User: The target is Regulator, from Alphaproteobacteria: MTDSAEPTTVRRVRIMIVEDDALVALGIRCTLDELGYEVCGVAASEPEALALAGRTQPELALMDIRLRGPTDGIDTARRLRAEFGIRSVYLSAYTDHQTMSRITSTYPLGFVQKPYSAVQLRMALDLAVRRLGA

The starting nanobody, numbered sequentially along its chain, is: QVQLVESGGGLVQAGGSLRLSCAASGSIVGNNYMGWYRQAPGKQRELVAAILSSGTTRYADSVKGRFTISRDNAKNTVYLQMNSLKPGDTAVYYCNLKEFRGLYILDYWGQGTQVTVSS

A model of the two together, with the target as the first chain:
Amino acid sequence: MTDSAEPTTVRRVRIMIVEDDALVALGIRCTLDELGYEVCGVAASEPEALALAGRTQPELALMDIRLRGPTDGIDTARRLRAEFGIRSVYLSAYTDHQTMSRITSTYPLGFVQKPYSAVQLRMALDLAVRRLGA
Amino acid sequence: QVQLVESGGGLVQAGGSLRLSCAASGSIVGNNYMGWYRQAPGKQRELVAAILSSGTTRYADSVKGRFTISRDNAKNTVYLQMNSLKPGDTAVYYCNLKEFRGLYILDYWGQGTQVTVSS
């Protein structure tokens, strides 16, 4: 009776951060914590992001386009979507036409151009979270 | 408040088929997806299949090609067609609805339906 009339559990949306600069990642985590989001982890590369996604099952990824290694954040986002259904909000300091076309093809939840304020990040995440489950 | 009512479980021989149904009743105001999880004795509950209201689906690797999830949005009912069943599919199958409410996810679970696959 009670389990059919009430939610069995209530939990926070989990966000994964994909960023290879540890100080930048810490700043993002602190901002998300202040905004009330749950950060399930930080990955610095595509292999780390895929492993973290498997372990923690985040609902979305905050994706820096530049990552160390042979693949960038757009390639990483494509794989996260294909393998886990995870969509991304991108963080980028620069975007030319070719890069924006690649971003769009991953069906992103949003895009935030660097430099950004906490308000801009919050607004992008609020929109992205409203699109979850759509 | 959301209620999930499961049906369709039972005993079946290996190679056989079963179709599970889960009807959601009550008020669902946010974006959501429905799906099936299963739990064998001594194991953790694992995702089997999920479907968004848009029709986008996901499957566990162990069931791809054998199981098909579908959803009737008008009835808020999800179906799991299970073909080519194996003894390893034996478990209690739980219907799940996840409703997205801003920063939070509300999880609703059914009571479970037993699926037993004999060799």

Every structure and outcome discussed here is computed, not measured.

What does N31S do in the binder's CDR1?

Expert: The mutant underperforms the starting design in silico. N31 hydrogen-bonds to the backbone of target R130 and L132 and rests against G133 and A134. With serine, the binder cannot be placed reliably, perhaps because the shorter side chain falls short of that backbone.

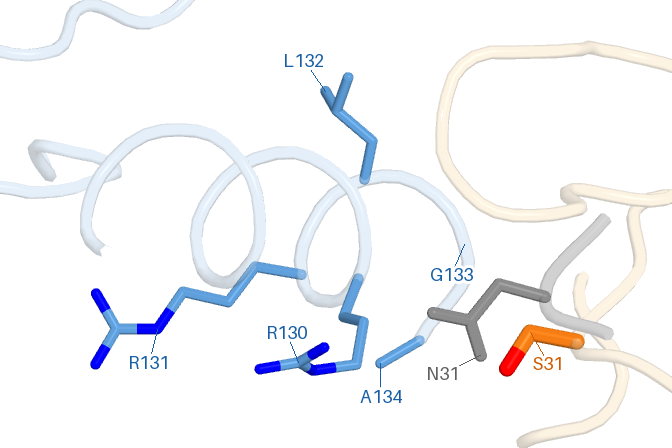
N31S near target R130 to A134, with the old side chain gray, the new one orange and target residues blue. Each close-up shows one of several predicted models, with close polar atoms joined by dashes; a bond that most other predictions lack is treated as absent in the text.

User: What about L103I+I105V+Y108I in CDR3?

Expert: This mutant is superior by the score and becomes the best design so far. Binder positions 103 and 105 keep their backbone hydrogen bonds to target V13 and R11. I103 touches target G36 as well as Y37, V105 gives up target E59, and I108 loses the tyrosine's contact with target P7. The pose also shifts, bringing framework Q44 and L47 against target G54 and F84, so no single change can take the credit.

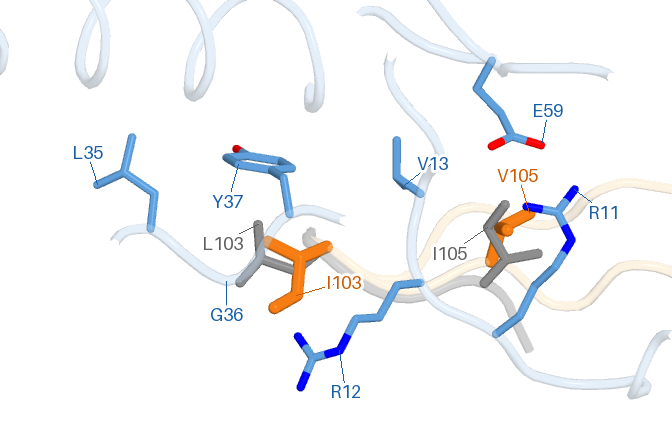
L103I and I105V beside target R11, V13, G36, Y37 and E59.

User: And R58D in CDR2?

Expert: It is predicted to bind more tightly and is carried forward. In the shifted pose, binder R58 hydrogen-bonds to the backbone of target G85 but lies close to target R81 and R87, both positive like itself. D58 forms a salt bridge with R81, so the gain probably comes from turning repulsion into attraction.

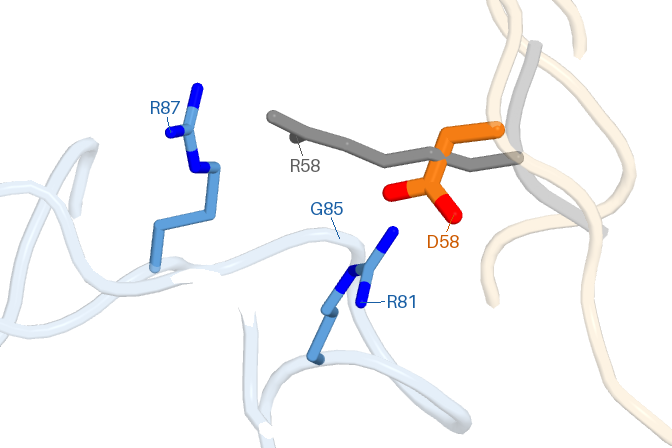
R58D with target R81, G85 and R87.

User: How does F100R fare in CDR3?

Expert: By the model, it is far less likely to bind than the best design so far. Binder F100 lies against target E59, L132 and G133, whereas arginine leaves the complex without a dependable arrangement. Despite the nearby glutamate, this spot seems to suit a hydrophobic ring better than a positive charge.

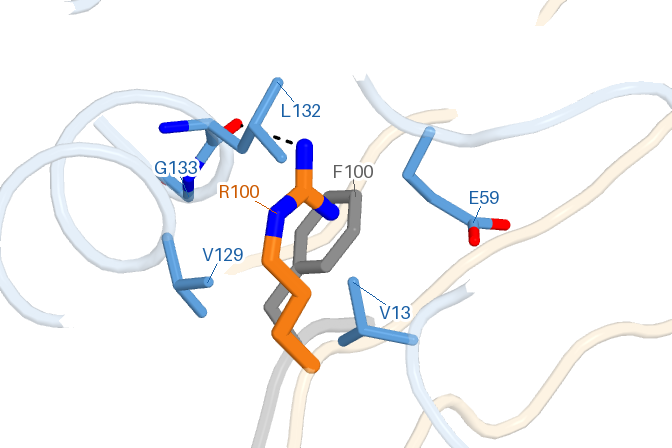
F100R among target V13, E59, V129, L132 and G133.

User: What happens with N31R+F100K+D107V?

Expert: The mutant is far inferior by the score. It replaces binder N31, which bonds to the target's R130 backbone, removes the F100 ring, and takes away the salt bridge from CDR3's D107 to target R11. No trustworthy pose emerges. Lysine may share arginine's problem at 100, but the effects cannot be separated.

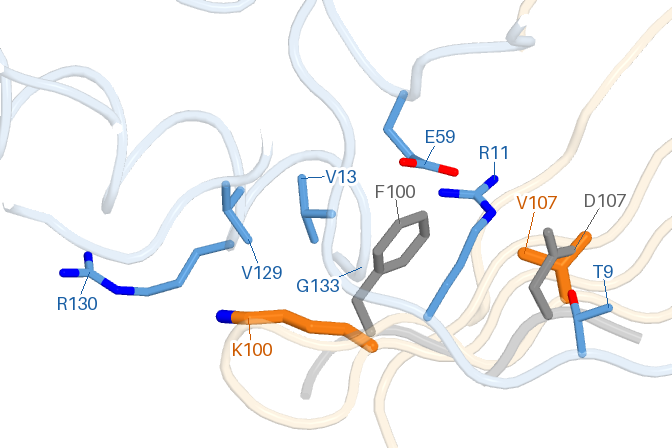
D107V and F100K near target T9, R11, E59, V129 and G133.

User: What does L52P do in CDR2?

Expert: It outperforms the best design so far in silico and takes its place. Binder L52 touches target G133 and A134, while P52 keeps only G133. However, binder N32 gains a backbone hydrogen bond with G133, and Y33 settles against it too. Proline restricts the backbone and may hold the loops in a shape that fits the end of the target's helix.

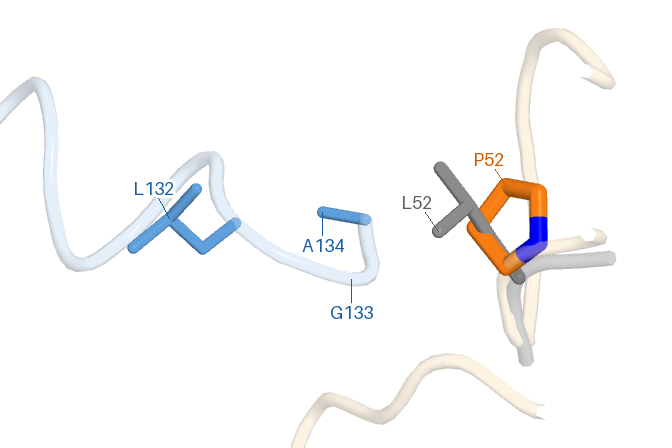
L52P beside target L132, G133 and A134.

User: And L106V in CDR3?

Expert: Weaker binding is predicted. Binder L106 rests on target T9, but the shorter valine only grazes T8, T9 and V10. Binder L47 also loses a backbone hydrogen bond to target E83, and K98 loses touch with target E59. Leucine's reach may help keep the binder seated.

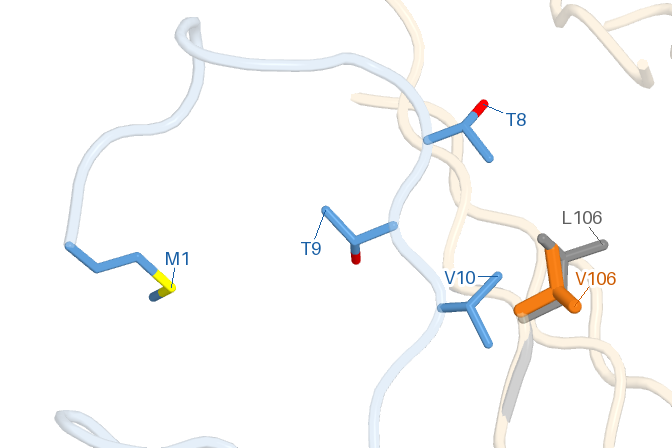
L106V near target T8, T9 and V10.

User: What about Y59H+F100T+D107T?

Expert: This combination underperforms by a wide margin in silico. In CDR2, H59 loses the tyrosine's faint contact with target A82. Binder T100 hydrogen-bonds to the target's V129 backbone and still touches L132, but leaves E59 and G133. Binder T107 keeps the backbone bond to target T9 without the salt bridge to R11. Losing the ring and the charge plausibly hurts, though neither loss is tested alone here.

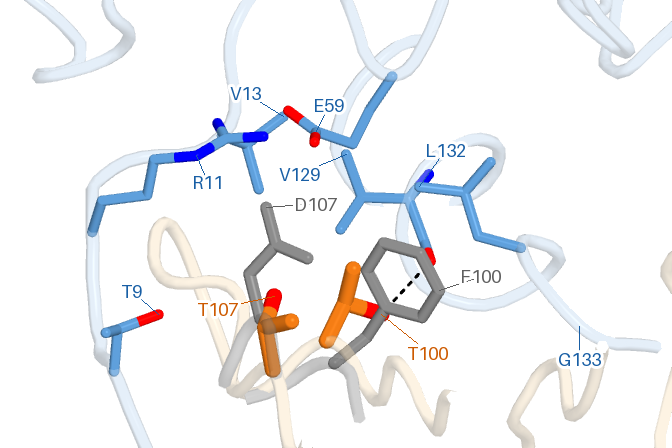
F100T and D107T with target T9, R11, E59, V129, L132 and G133.

User: How does I108D do in CDR3?

Expert: The model makes it less likely to bind. Binder I108 touches target T9, while D108 contacts and hydrogen-bonds to T8. Meanwhile binder Y104 comes away from target V10 and R11, and K98 from target E59. The new bond apparently does not repay the loosening elsewhere in the loop.

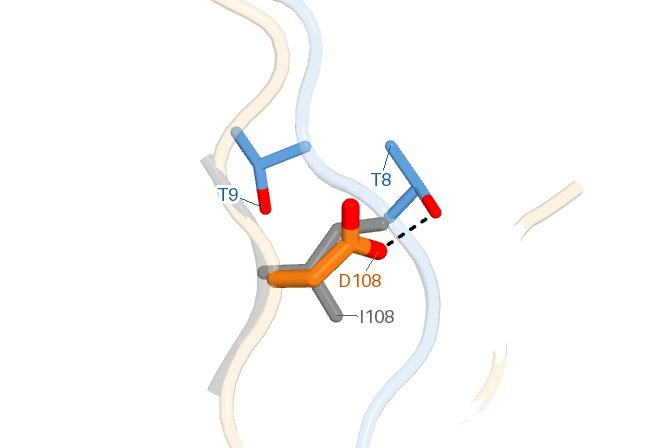
I108D beside target T8 and T9.

User: And I28S in CDR1?

Expert: By the score it is superior, making it the best design so far. Neither residue has a lasting contact with the target, so the effect is presumably indirect. Binder S54 gains a hydrogen bond to the target's A134 backbone, and F100 adds target V13 and V129. Binder N31 lets go of target R130, G133 and A134, so those contacts appear dispensable in this arrangement.

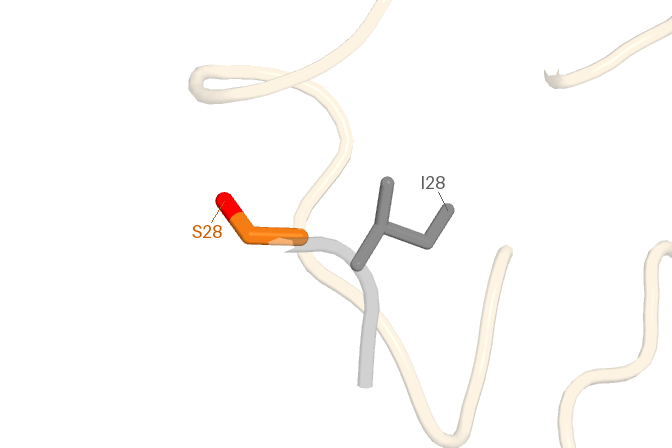
I28S, with no target residue close enough to be drawn.

User: What does L106D do?

Expert: It is predicted to bind much more weakly. Binder L106 now lies against target V10, and with aspartate the complex has no reliable pose. A charged group is probably a poor partner for that hydrophobic side chain.

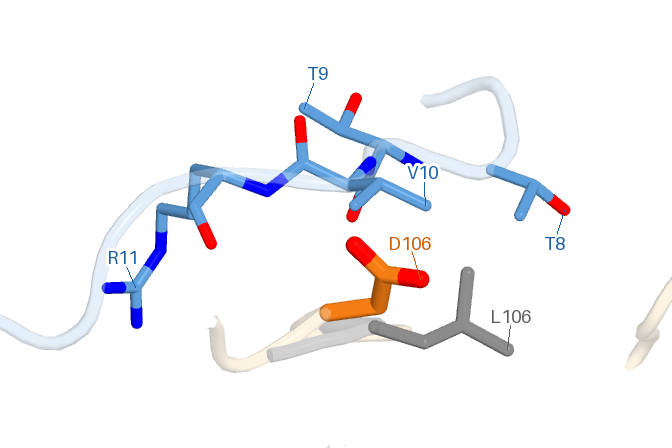
L106D laid onto the earlier design's pose, near target T8, T9, V10 and R11.

User: What about S54V in CDR2?

Expert: The mutant is inferior by the score. Binder S54 hydrogen-bonds to the backbone of target A134 through both its own backbone and its hydroxyl. Valine merely touches A134, and neighbouring S53 loses its backbone-to-backbone bond with target G133. The target's exposed chain end seems to prefer a polar partner.

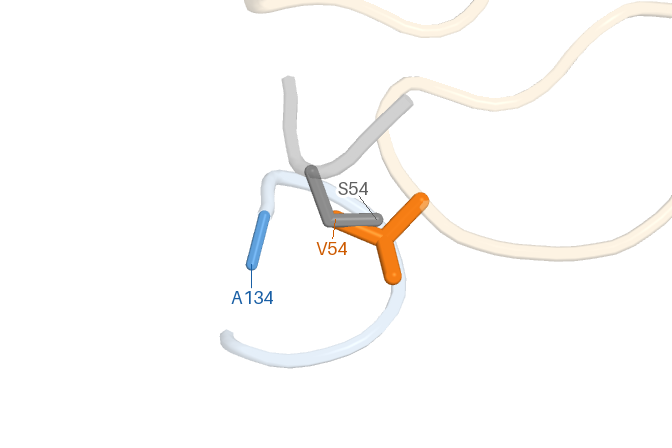
S54V next to target A134.

User: And I103L+L106I+I108Y?

Expert: In silico, it heavily underperforms the best design so far. Binder L103 keeps the same contacts with target V13, G36 and Y37, I106 still touches target V10, and Y108 picks up target T8. Elsewhere, binder Q44, L47 and K98 lose target G54, F84 and E59, although D61 and W109 gain backbone bonds. The local contacts do not explain so large a drop, and no single change can be blamed.

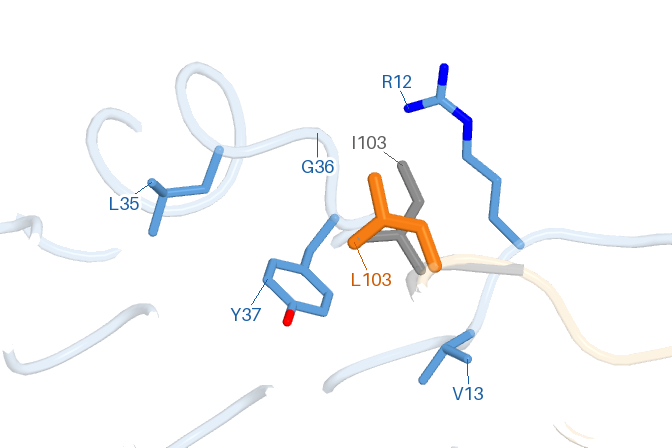
I103L beside target V13, G36 and Y37.

User: How does P52H+L106M+D107Q fare?

Expert: Binding is much less likely, by the model. Binder H52 touches target A134 as proline does, and M106 keeps target V10 while adding T8. Binder Q107 retains the backbone bond to target T9 but trades the R11 salt bridge for a hydrogen bond. Binder K98 gains a salt bridge with target E59, yet that may not offset losing the aspartate's charge or the proline's rigidity.

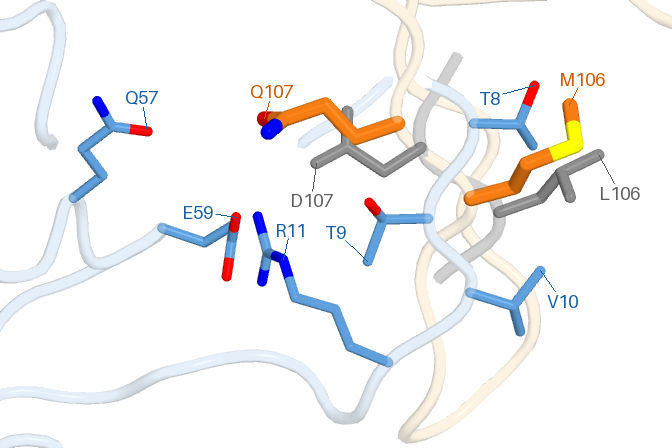
D107Q and L106M near target T8, T9, V10, R11 and E59.

User: What about S54I?

Expert: This mutant is predicted to bind more weakly. Binder I54 touches target A134 and keeps the backbone-to-backbone bond, but cannot make serine's side-chain bond. Valine lacks that bond too, which points to the hydroxyl as the useful feature.

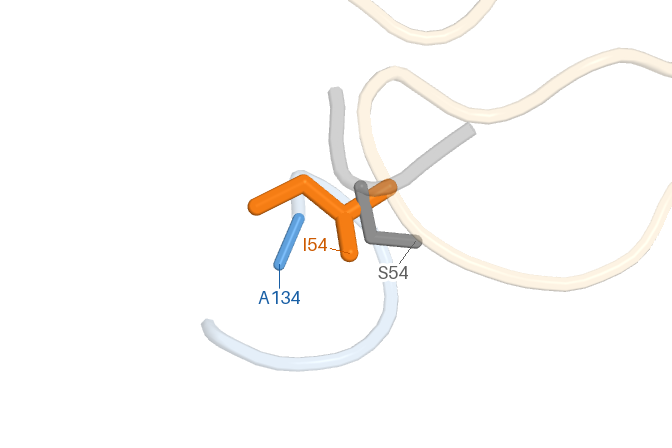
S54I next to target A134.

User: Which design is best overall, and what does this target want from a binder?

Expert: The best carries I28S+L52P+R58D+L103I+I105V+Y108I. It is far superior to the start by the score, and its interface is predicted with confidence.

Its sequence is: QVQLVESGGGLVQAGGSLRLSCAASGSSVGNNYMGWYRQAPGKQRELVAAIPSSGTTDYADSVKGRFTISRDNAKNTVYLQMNSLKPGDTAVYYCNLKEFRGIYVLDIWGQGTQVTVSS

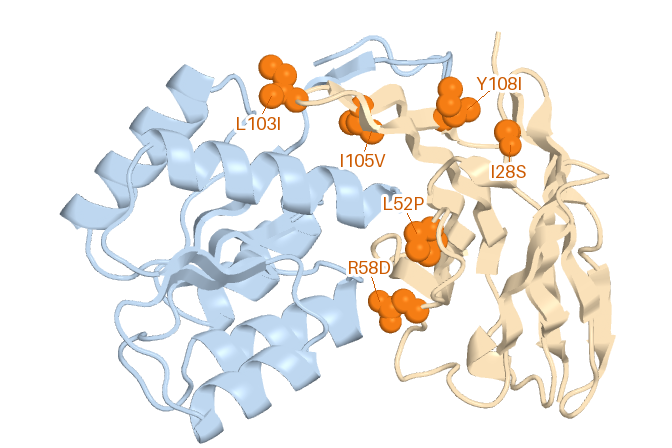
The whole final complex, with the target pale blue, the binder pale orange and the side chains that differ from the start as orange spheres.

The predictions favor a CDR3 that runs along the target's first strand, with binder I103, V105 and D107 bonding backbone to backbone with target V13, R11 and T9. Binder Y104 lies across target V10 to R12, and leucine is the preferred residue tried at 106, against V10. Binder F100 supplies a hydrophobic ring among target V13, V129 and L132.

They also favor acidic side chains facing the target's arginines: binder D58 for R81 and, on evidence from combined changes only, D107 for R11. Near target G133 and A134, proline suits binder position 52, with serines hydrogen-bonding from 53 and 54. Serine at 28 appears to help indirectly, while framework Q44 and L47 rest on target G54 and F84.

On the binder, the predictions argue against a positive charge at 58 or 100, aspartate at 106 or 108, a shortened side chain at 106, and branched hydrophobic residues at 54.